Client: The target is a pyridoxamine 5'-phosphate oxidase family protein from a Dehalococcoidia bacterium.

Target sequence: MIVGVERDSGPPSLSPSYYVMDGQDMLISTTSKRQKARSVRKNPEITLCVLDESFPFPYLTVYGKGAIDDDPTAALDVIIRIRERVSGKPLDEAGRKQAAETVEQEGRVALRVTPERFFSTPARAGQRRS

Starting minibinder: SRRERLFERTERRLGRAARQARRRGDNDIFYAFYAAYLYFRFLRRRARRGSFKEVRREARREARRLPPRFREHFLDVIDDSSSDLAFIWENLQ

Here is the predicted structure of the unmutated complex.
């Protein structure tokens, strides 16, 4: 999965991240020091490019609003869920402890993205921007 | 290996995405997808290495050889994916 964050005056910052769903929202683990987190705090408008094997197209562009949750519990939940998805099994206590250490040591935060618009064939279907 | 297969699938998906972005003329998206593609190709080729920390260090050195347009994206990919990849390295064979 690729996450892009629009900048005020520069090119969008895109980087791959795993994500999990919370209802219709997307949850992503990032660090409070990364440009992605700083950009979202300044301007909640966010653009994602999402890759999924089930798509009939190479990627889905998602426009929406981002919010940074500084609560370490939120960041921990996201990291645990991603790791369980990747491994295919629940984390044991040692794994949960290691995830908590990662959150603290790296200053991890949860980025919640609330989608508002989607493009399956970007720009072709008609301008998603006014 | 499970690591190698995961990176191979990711590399392929990023390659398709980069080609689509290039066809659409979305240069910044293309640079990001292509930089990520290069990184996952790098990871696939080293999927059997015992230390992700060493692989990451090597990747950061290789980033200096990339054109500036790709280098920032490549470094971002390395930094943003490091937690997940460290986990993958320790938990997938």
């Amino acid at each position: 999965m690729i996450v892009g964050v629009e900048r005020d005056s520069g090119p969008p910052s895109l980087s791959p991240s795993y994500y999990v769903m919370d209802g219709q929202d997307m949850l992503i683990s990032t660090t409070s020091k990364r440009q992605k987190a700083r950009s979202v705090r300044k301007n909640p408008e966010i653009t994602l490019c999402v890759l999924d094997e089930s798509f009939p197209f190479p990627y889905l562009t998602v426009y929406g609003k981002g919010a940074i949750d500084d609560d370490p519990t939120a960041a921990l939940d996201v990291i645990i869920r991603i790791r369980e998805r990747v491994s295919g099994k629940p984390l044991d206590e040692a794994g949960r402890k290691q995830a908590a250490e990662t959150v603290e040591q790296e200053g991890r935060v949860a980025l919640r993205v609330t989608p508002e618009r989607f493009f399956s064939t970007p720009a072709r279907a008609g301008q998603r921007r006014s | 290996s499970r690591r190698e297969r995961l990176f191979e699938r990711t590399e392929r998906r990023l390659g398709r995405a980069a080609r689509q972005a290039r066809r659409r003329g979305d240069n910044d998206i293309f640079y990001a997808f292509y930089a990520a593609y290069l990184y996952f190709r790098f990871l696939r080729r080293r999927a059997r290495r015992g230390s992700f920390k060493e692989v990451r260090r090597e990747a950061r050195r290789e980033a200096r050889r990339l054109p500036p347009r790709f280098r920032e994206h490549f470094l971002d990919v390395i930094d943003d994916s490091s937690s997940d990849l460290a986990f993958i390295w320790e938990n997938l064979q």

Consultant: The structures, and whether each edit helps, harms or preserves binding, are computed rather than measured.

Client: Would threonine in place of Ala17, in the binder's first helix, make it better?

Consultant: Probably not; it looks far worse. Ala17 just grazes the target's Leu51, Pro58 and Tyr59, and with threonine the complex can no longer be modelled reliably. A branched, polar side chain may fit poorly against this greasy patch.

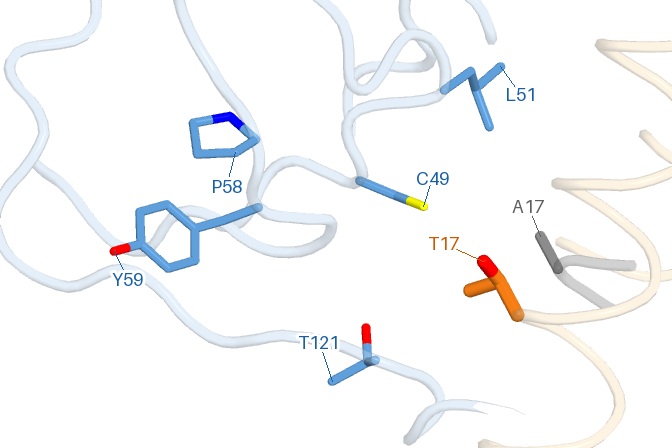
Threonine (orange) in place of the binder's Ala17 (gray), with target residues in blue, including Leu51, Pro58 and Tyr59. Here and below, any dashes link polar atoms that lie close in one sampled model; some don't hold up in repeat predictions, and the text doesn't count them.

Client: Is it true that tryptophan in place of the same Ala17 would leave binding unaffected?

Consultant: No, predicted binding drops sharply, again with no trustworthy docked arrangement. Threonine and tryptophan differ chemically but both outsize alanine, so I infer that room is limited. Ala17 stays.

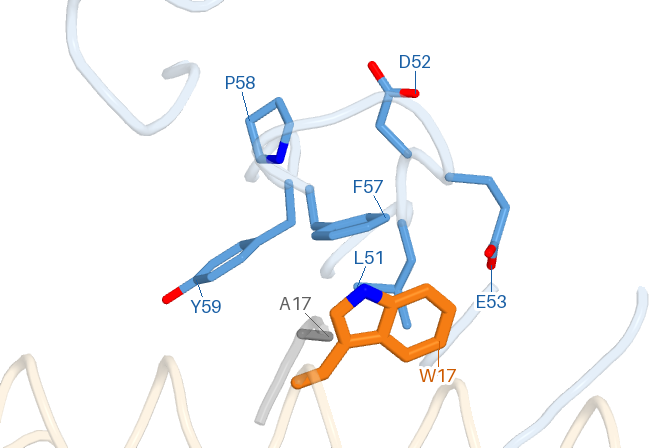
Tryptophan in place of the binder's Ala17, with the target's Leu51, Glu53, Pro58 and Tyr59.

Client: Does alanine in place of Gln20, a turn along that helix, weaken or strengthen binding?

Consultant: Neither; the prediction is steady. Glutamine rests against the target's Pro58 and Tyr59, while alanine reaches only Pro58. That contact with Tyr59 seems dispensable. Edits that merely tie are dropped, so the starting design remains the baseline.

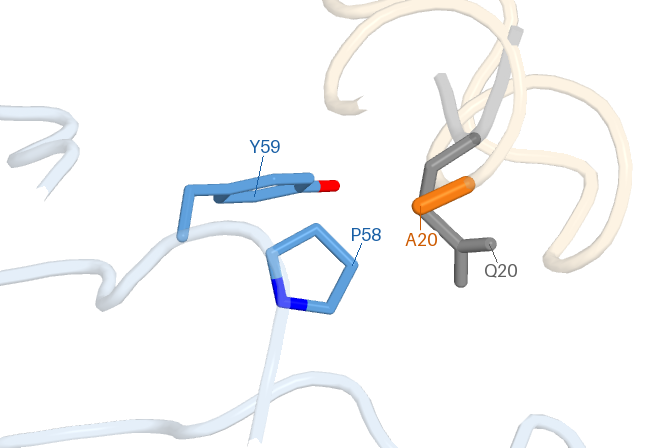
Alanine in place of the binder's Gln20, with the target's Pro58 and Tyr59.

Client: Would asparagine in place of Asp76, in the fourth helix, improve the binder?

Consultant: Probably not; it looks unchanged. Aspartate only brushes the target's Arg7, Ser13 and Ser15, and asparagine finds no lasting partner. The negative charge apparently contributes little in this design.

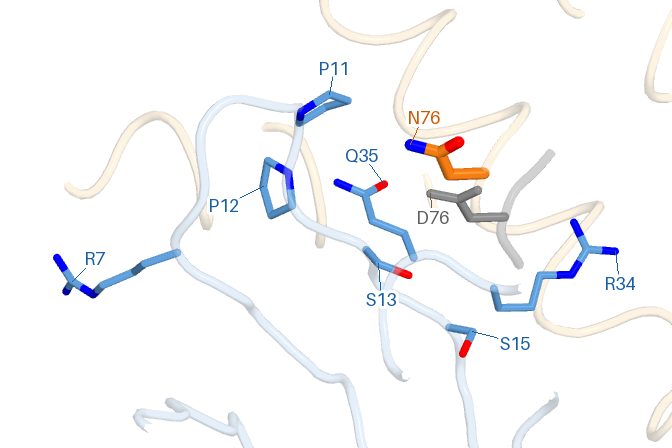
Asparagine in place of the binder's Asp76, with the target's Arg7, Ser13, Ser15 and Arg34.

Client: Is it true that proline in place of the binder's Phe40, with leucine in place of its Asp84, would leave binding unaffected?

Consultant: Yes, it is predicted to be essentially unaffected. In the second helix, proline gives up most of phenylalanine's contact with the target's Pro16. In the fourth, leucine keeps aspartate's contact with the target's Tyr18 and adds Ile82. Proline tends to disrupt helices, so a loss could be masking a gain, but this design cannot separate them.

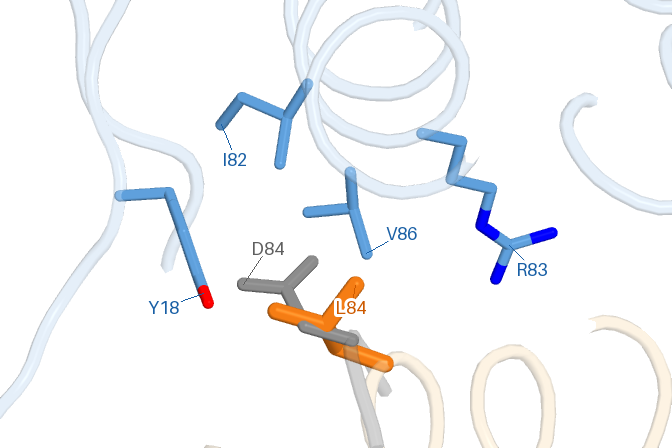
Leucine in place of the binder's Asp84, with the target's Tyr18, Ile82, Arg83 and Val86.

Client: Does glutamate in place of Asp79, in the binder's fourth helix, weaken or strengthen binding?

Consultant: Neither; modelled binding holds steady. Both acids only skim the target's Arg34, so the extra length brings no firm salt bridge.

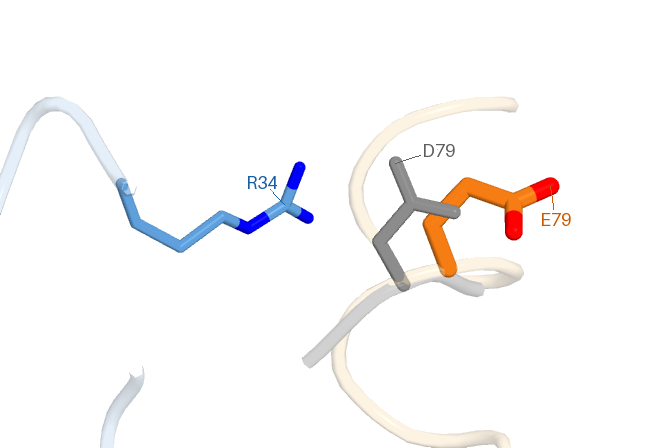
Glutamate in place of the binder's Asp79, with the target's Arg34.

Client: Would the binder be better with valine in place of its Ala32 and phenylalanine in place of its Leu92?

Consultant: Probably not; it looks much the same. In the second helix, valine sits against the target's Leu14 as alanine does. Leu92, in a loop, has no consistent partner, whereas phenylalanine reaches the target's Val86 and Ser87. Meanwhile the binder's Ile29 loses touch with the target's Leu14, so the pair may simply trade contacts.

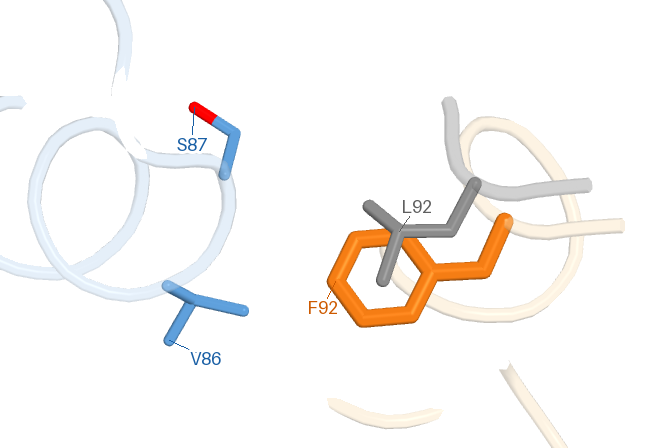
Phenylalanine in place of the binder's Leu92, with the target's Val86 and Ser87.

Client: Is it true that aspartate in place of Arg24, in the binder's first helix, would leave binding unaffected?

Consultant: Yes, essentially, according to the prediction. Arginine's hydrogen bond to the target's Tyr59 gives way to glancing contact with Tyr59 and Thr121. Since even a charge reversal is tolerated, that bond probably matters little.

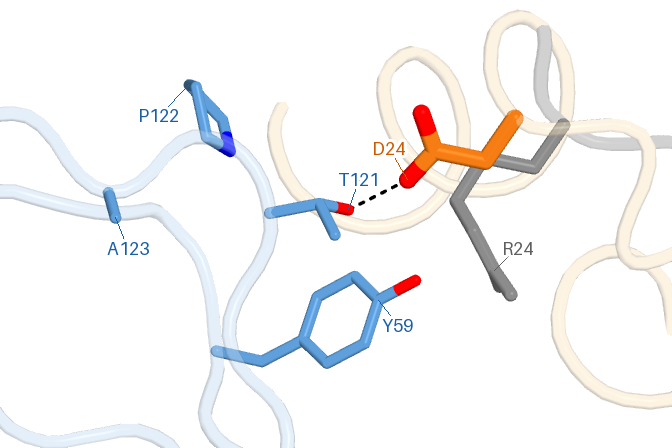
Aspartate in place of the binder's Arg24, with the target's Tyr59 and Thr121.

Client: Does threonine in place of the binder's Gln20 weaken or strengthen binding?

Consultant: Neither is expected. Like glutamine, threonine lies against the target's Pro58 and Tyr59. Together with the alanine result, this suggests a permissive position. The baseline is still the starting design.

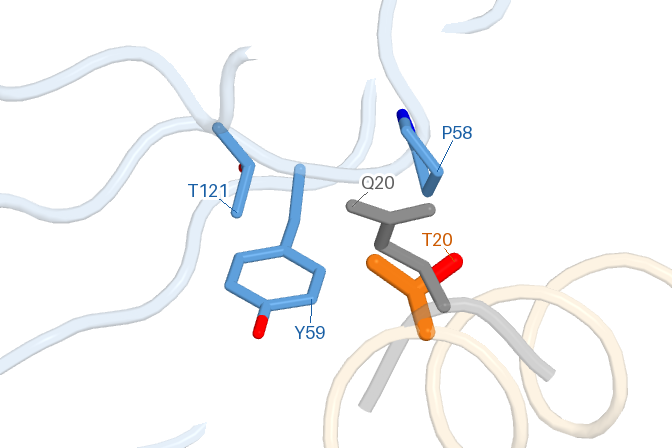
Threonine in place of the binder's Gln20, with the target's Pro58, Tyr59 and Thr121.

Client: Would leucine in place of Ser81, in the fourth helix, make the binder better?

Consultant: Probably, yes. Serine hardly reaches the target's Pro16, while leucine settles against both Pro16 and Tyr18. Those rings offer nonpolar surface, and covering it plausibly outweighs the contacts lost by the binder's Asp28, Phe33 and Phe40. This design becomes the baseline.

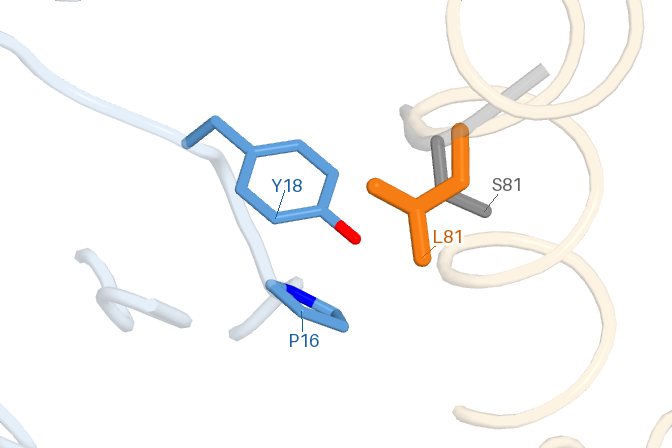
Leucine in place of the binder's Ser81, with the target's Pro16 and Tyr18.

Client: Is it true that isoleucine in place of that baseline's Asp84 would leave binding unaffected?

Consultant: No, predicted binding rises. Aspartate meets the target's Tyr18; isoleucine keeps that contact and adds Val86. Burying a charge is costly, so a hydrocarbon probably suits these neighbors better. The earlier leucine here came with Pro40 and without Leu81, so its tie doesn't show that only isoleucine works. Ile84 joins Leu81 in the baseline.

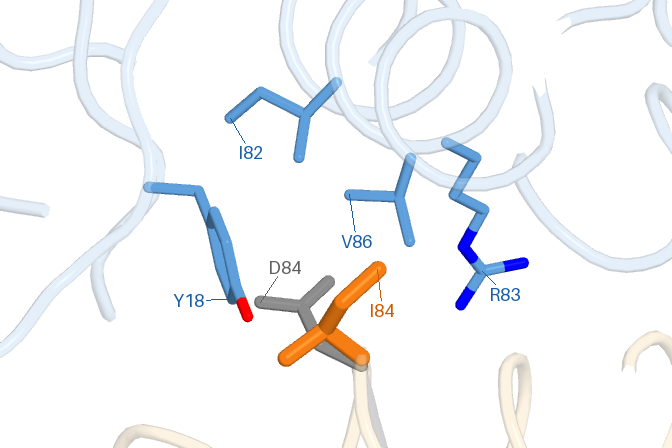
Isoleucine in place of the binder's Asp84, with the target's Tyr18, Ile82, Arg83 and Val86.

Client: Does glutamate in place of both Thr10 and Asp80 of the binder weaken or strengthen binding?

Consultant: It strengthens it, by the prediction. In the first helix, Glu10 keeps threonine's contact with the target's Met1 and also leans on Tyr18, forming a hydrogen bond to it. In the fourth, the baseline's Asp80 hydrogen-bonds to the target's Ser15. Glu80 still touches that serine, but bonds to the target's Ser17 and forms salt bridges with Arg34 and Lys36.

Aspartate makes those bridges in the starting design but lacks them in the baseline, so glutamate's longer reach may be what restores them. Neither edit can take the credit alone, and both are carried forward.

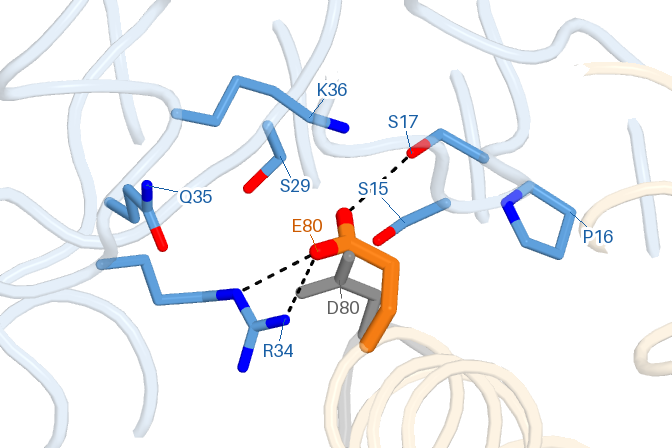
Glutamate in place of the binder's Asp80, with the target's Ser15, Ser17, Arg34 and Lys36.

Client: Would phenylalanine in place of Leu14, in the first helix, improve this binder?

Consultant: Probably not; it looks level with the baseline. The ring keeps leucine's contact with the target's Leu51 and adds Ile2. Among other shifts, the binder's Ala36 loses the target's Pro16, and Glu80 loses its bond to the target's Ser17. Gains and losses may cancel.

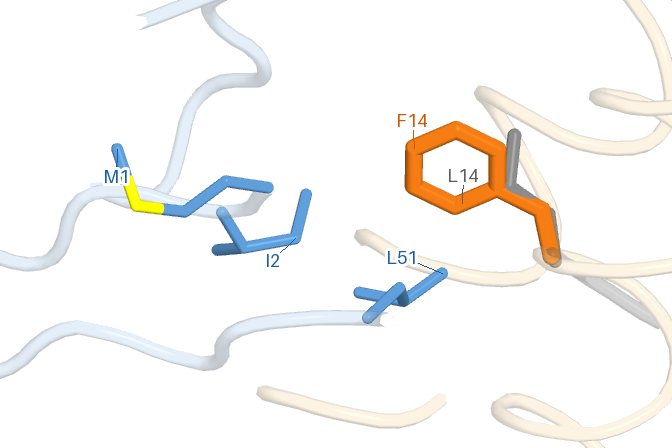
Phenylalanine in place of the binder's Leu14, with the target's Met1, Ile2 and Leu51.

Client: Is it true that alanine in place of the binder's Glu54 would leave binding unaffected?

Consultant: Yes, computed binding is about the same. Neither residue makes lasting contact with the target from this spot in the third helix, which is the likely reason.

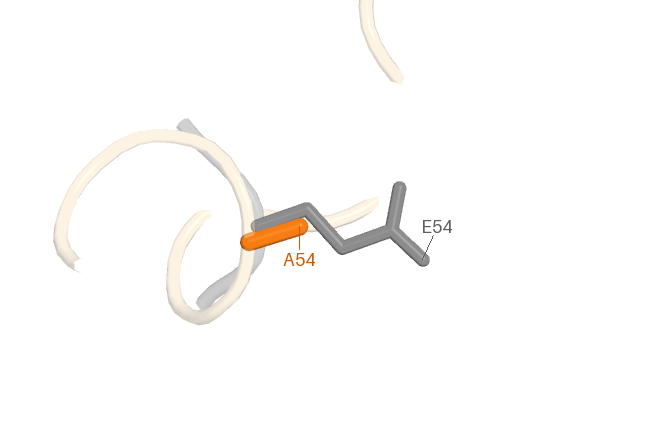
Alanine in place of the binder's Glu54, with no target residue near enough to draw.

Client: Does arginine in place of His73, in the binder's fourth helix, weaken or strengthen binding?

Consultant: Neither; it is predicted to hold. Histidine only grazes the target's Leu14, and arginine settles on nothing, so there seems little to lose and nothing gained.

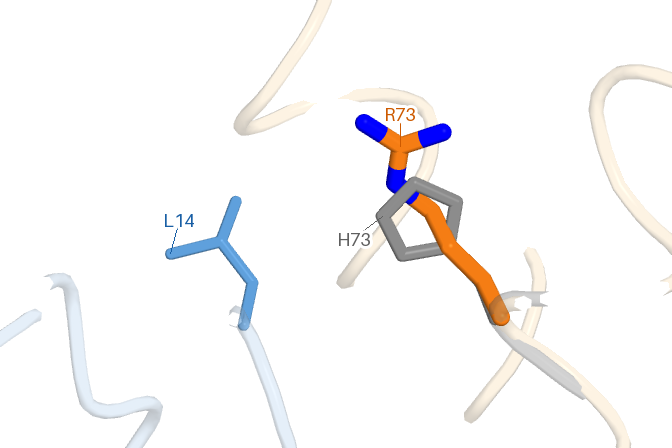
Arginine in place of the binder's His73, with the target's Leu14.

Client: Would phenylalanine in place of Arg2, at the start of the first helix, make the binder better?

Consultant: Probably not; it looks unchanged. Arginine donates a hydrogen bond to the backbone of the target's Ser87. Phenylalanine's ring cannot, and merely brushes Val86 and Ser87, suggesting that the bond is expendable.

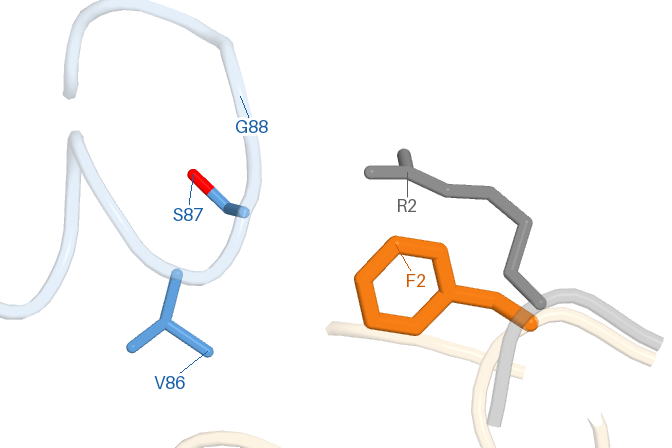
Phenylalanine in place of the binder's Arg2, with the target's Val86, Ser87 and Gly88.

Client: Which design is best overall?

Consultant: The one carrying Glu10, Glu80, Leu81 and Ile84. It is predicted to be far better than the start, and its interface is modelled with confidence.

Final sequence: SRRERLFEREERRLGRAARQARRRGDNDIFYAFYAAYLYFRFLRRRARRGSFKEVRREARREARRLPPRFREHFLDVIDELSSILAFIWENLQ

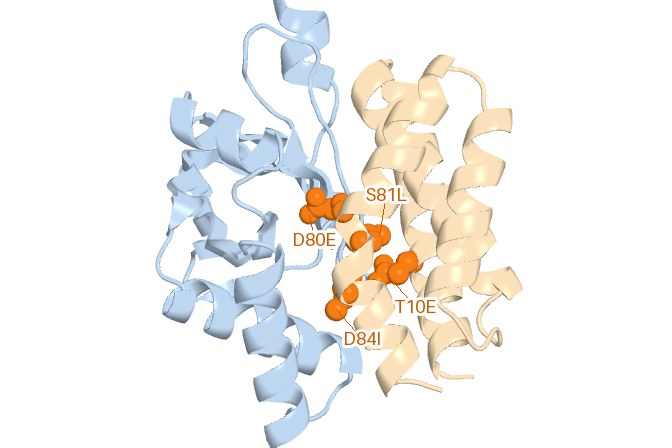
The whole final complex, with the target pale blue, the binder pale orange and the side chains that differ from the start as orange spheres.

Client: What does this target want from a binder?

Consultant: The predictions most clearly favor nonpolar side chains on the binder's fourth helix: leucine at 81 against the target's Pro16 and Tyr18, and isoleucine at 84 against its Tyr18 and Val86. As a pair, they also favor glutamate at binder position 10, bonding to the target's Tyr18, and at 80, reaching its Ser17, Arg34 and Lys36.

The binder's Ile29 and Phe33 cover a nonpolar patch around the target's Cys49, while its Phe87 and Ile88 lie along the target helix bearing Arg83 and Val86. No edit probes those positions, so their importance is inferred from the structure alone.

The predictions favor keeping binder position 17 as small as alanine beside the target's Leu51, avoiding threonine and tryptophan there. They show little return from the edits at binder positions 2, 20, 24, 54, 73, 76 and 79, or from added bulk at 14, 32 and 92.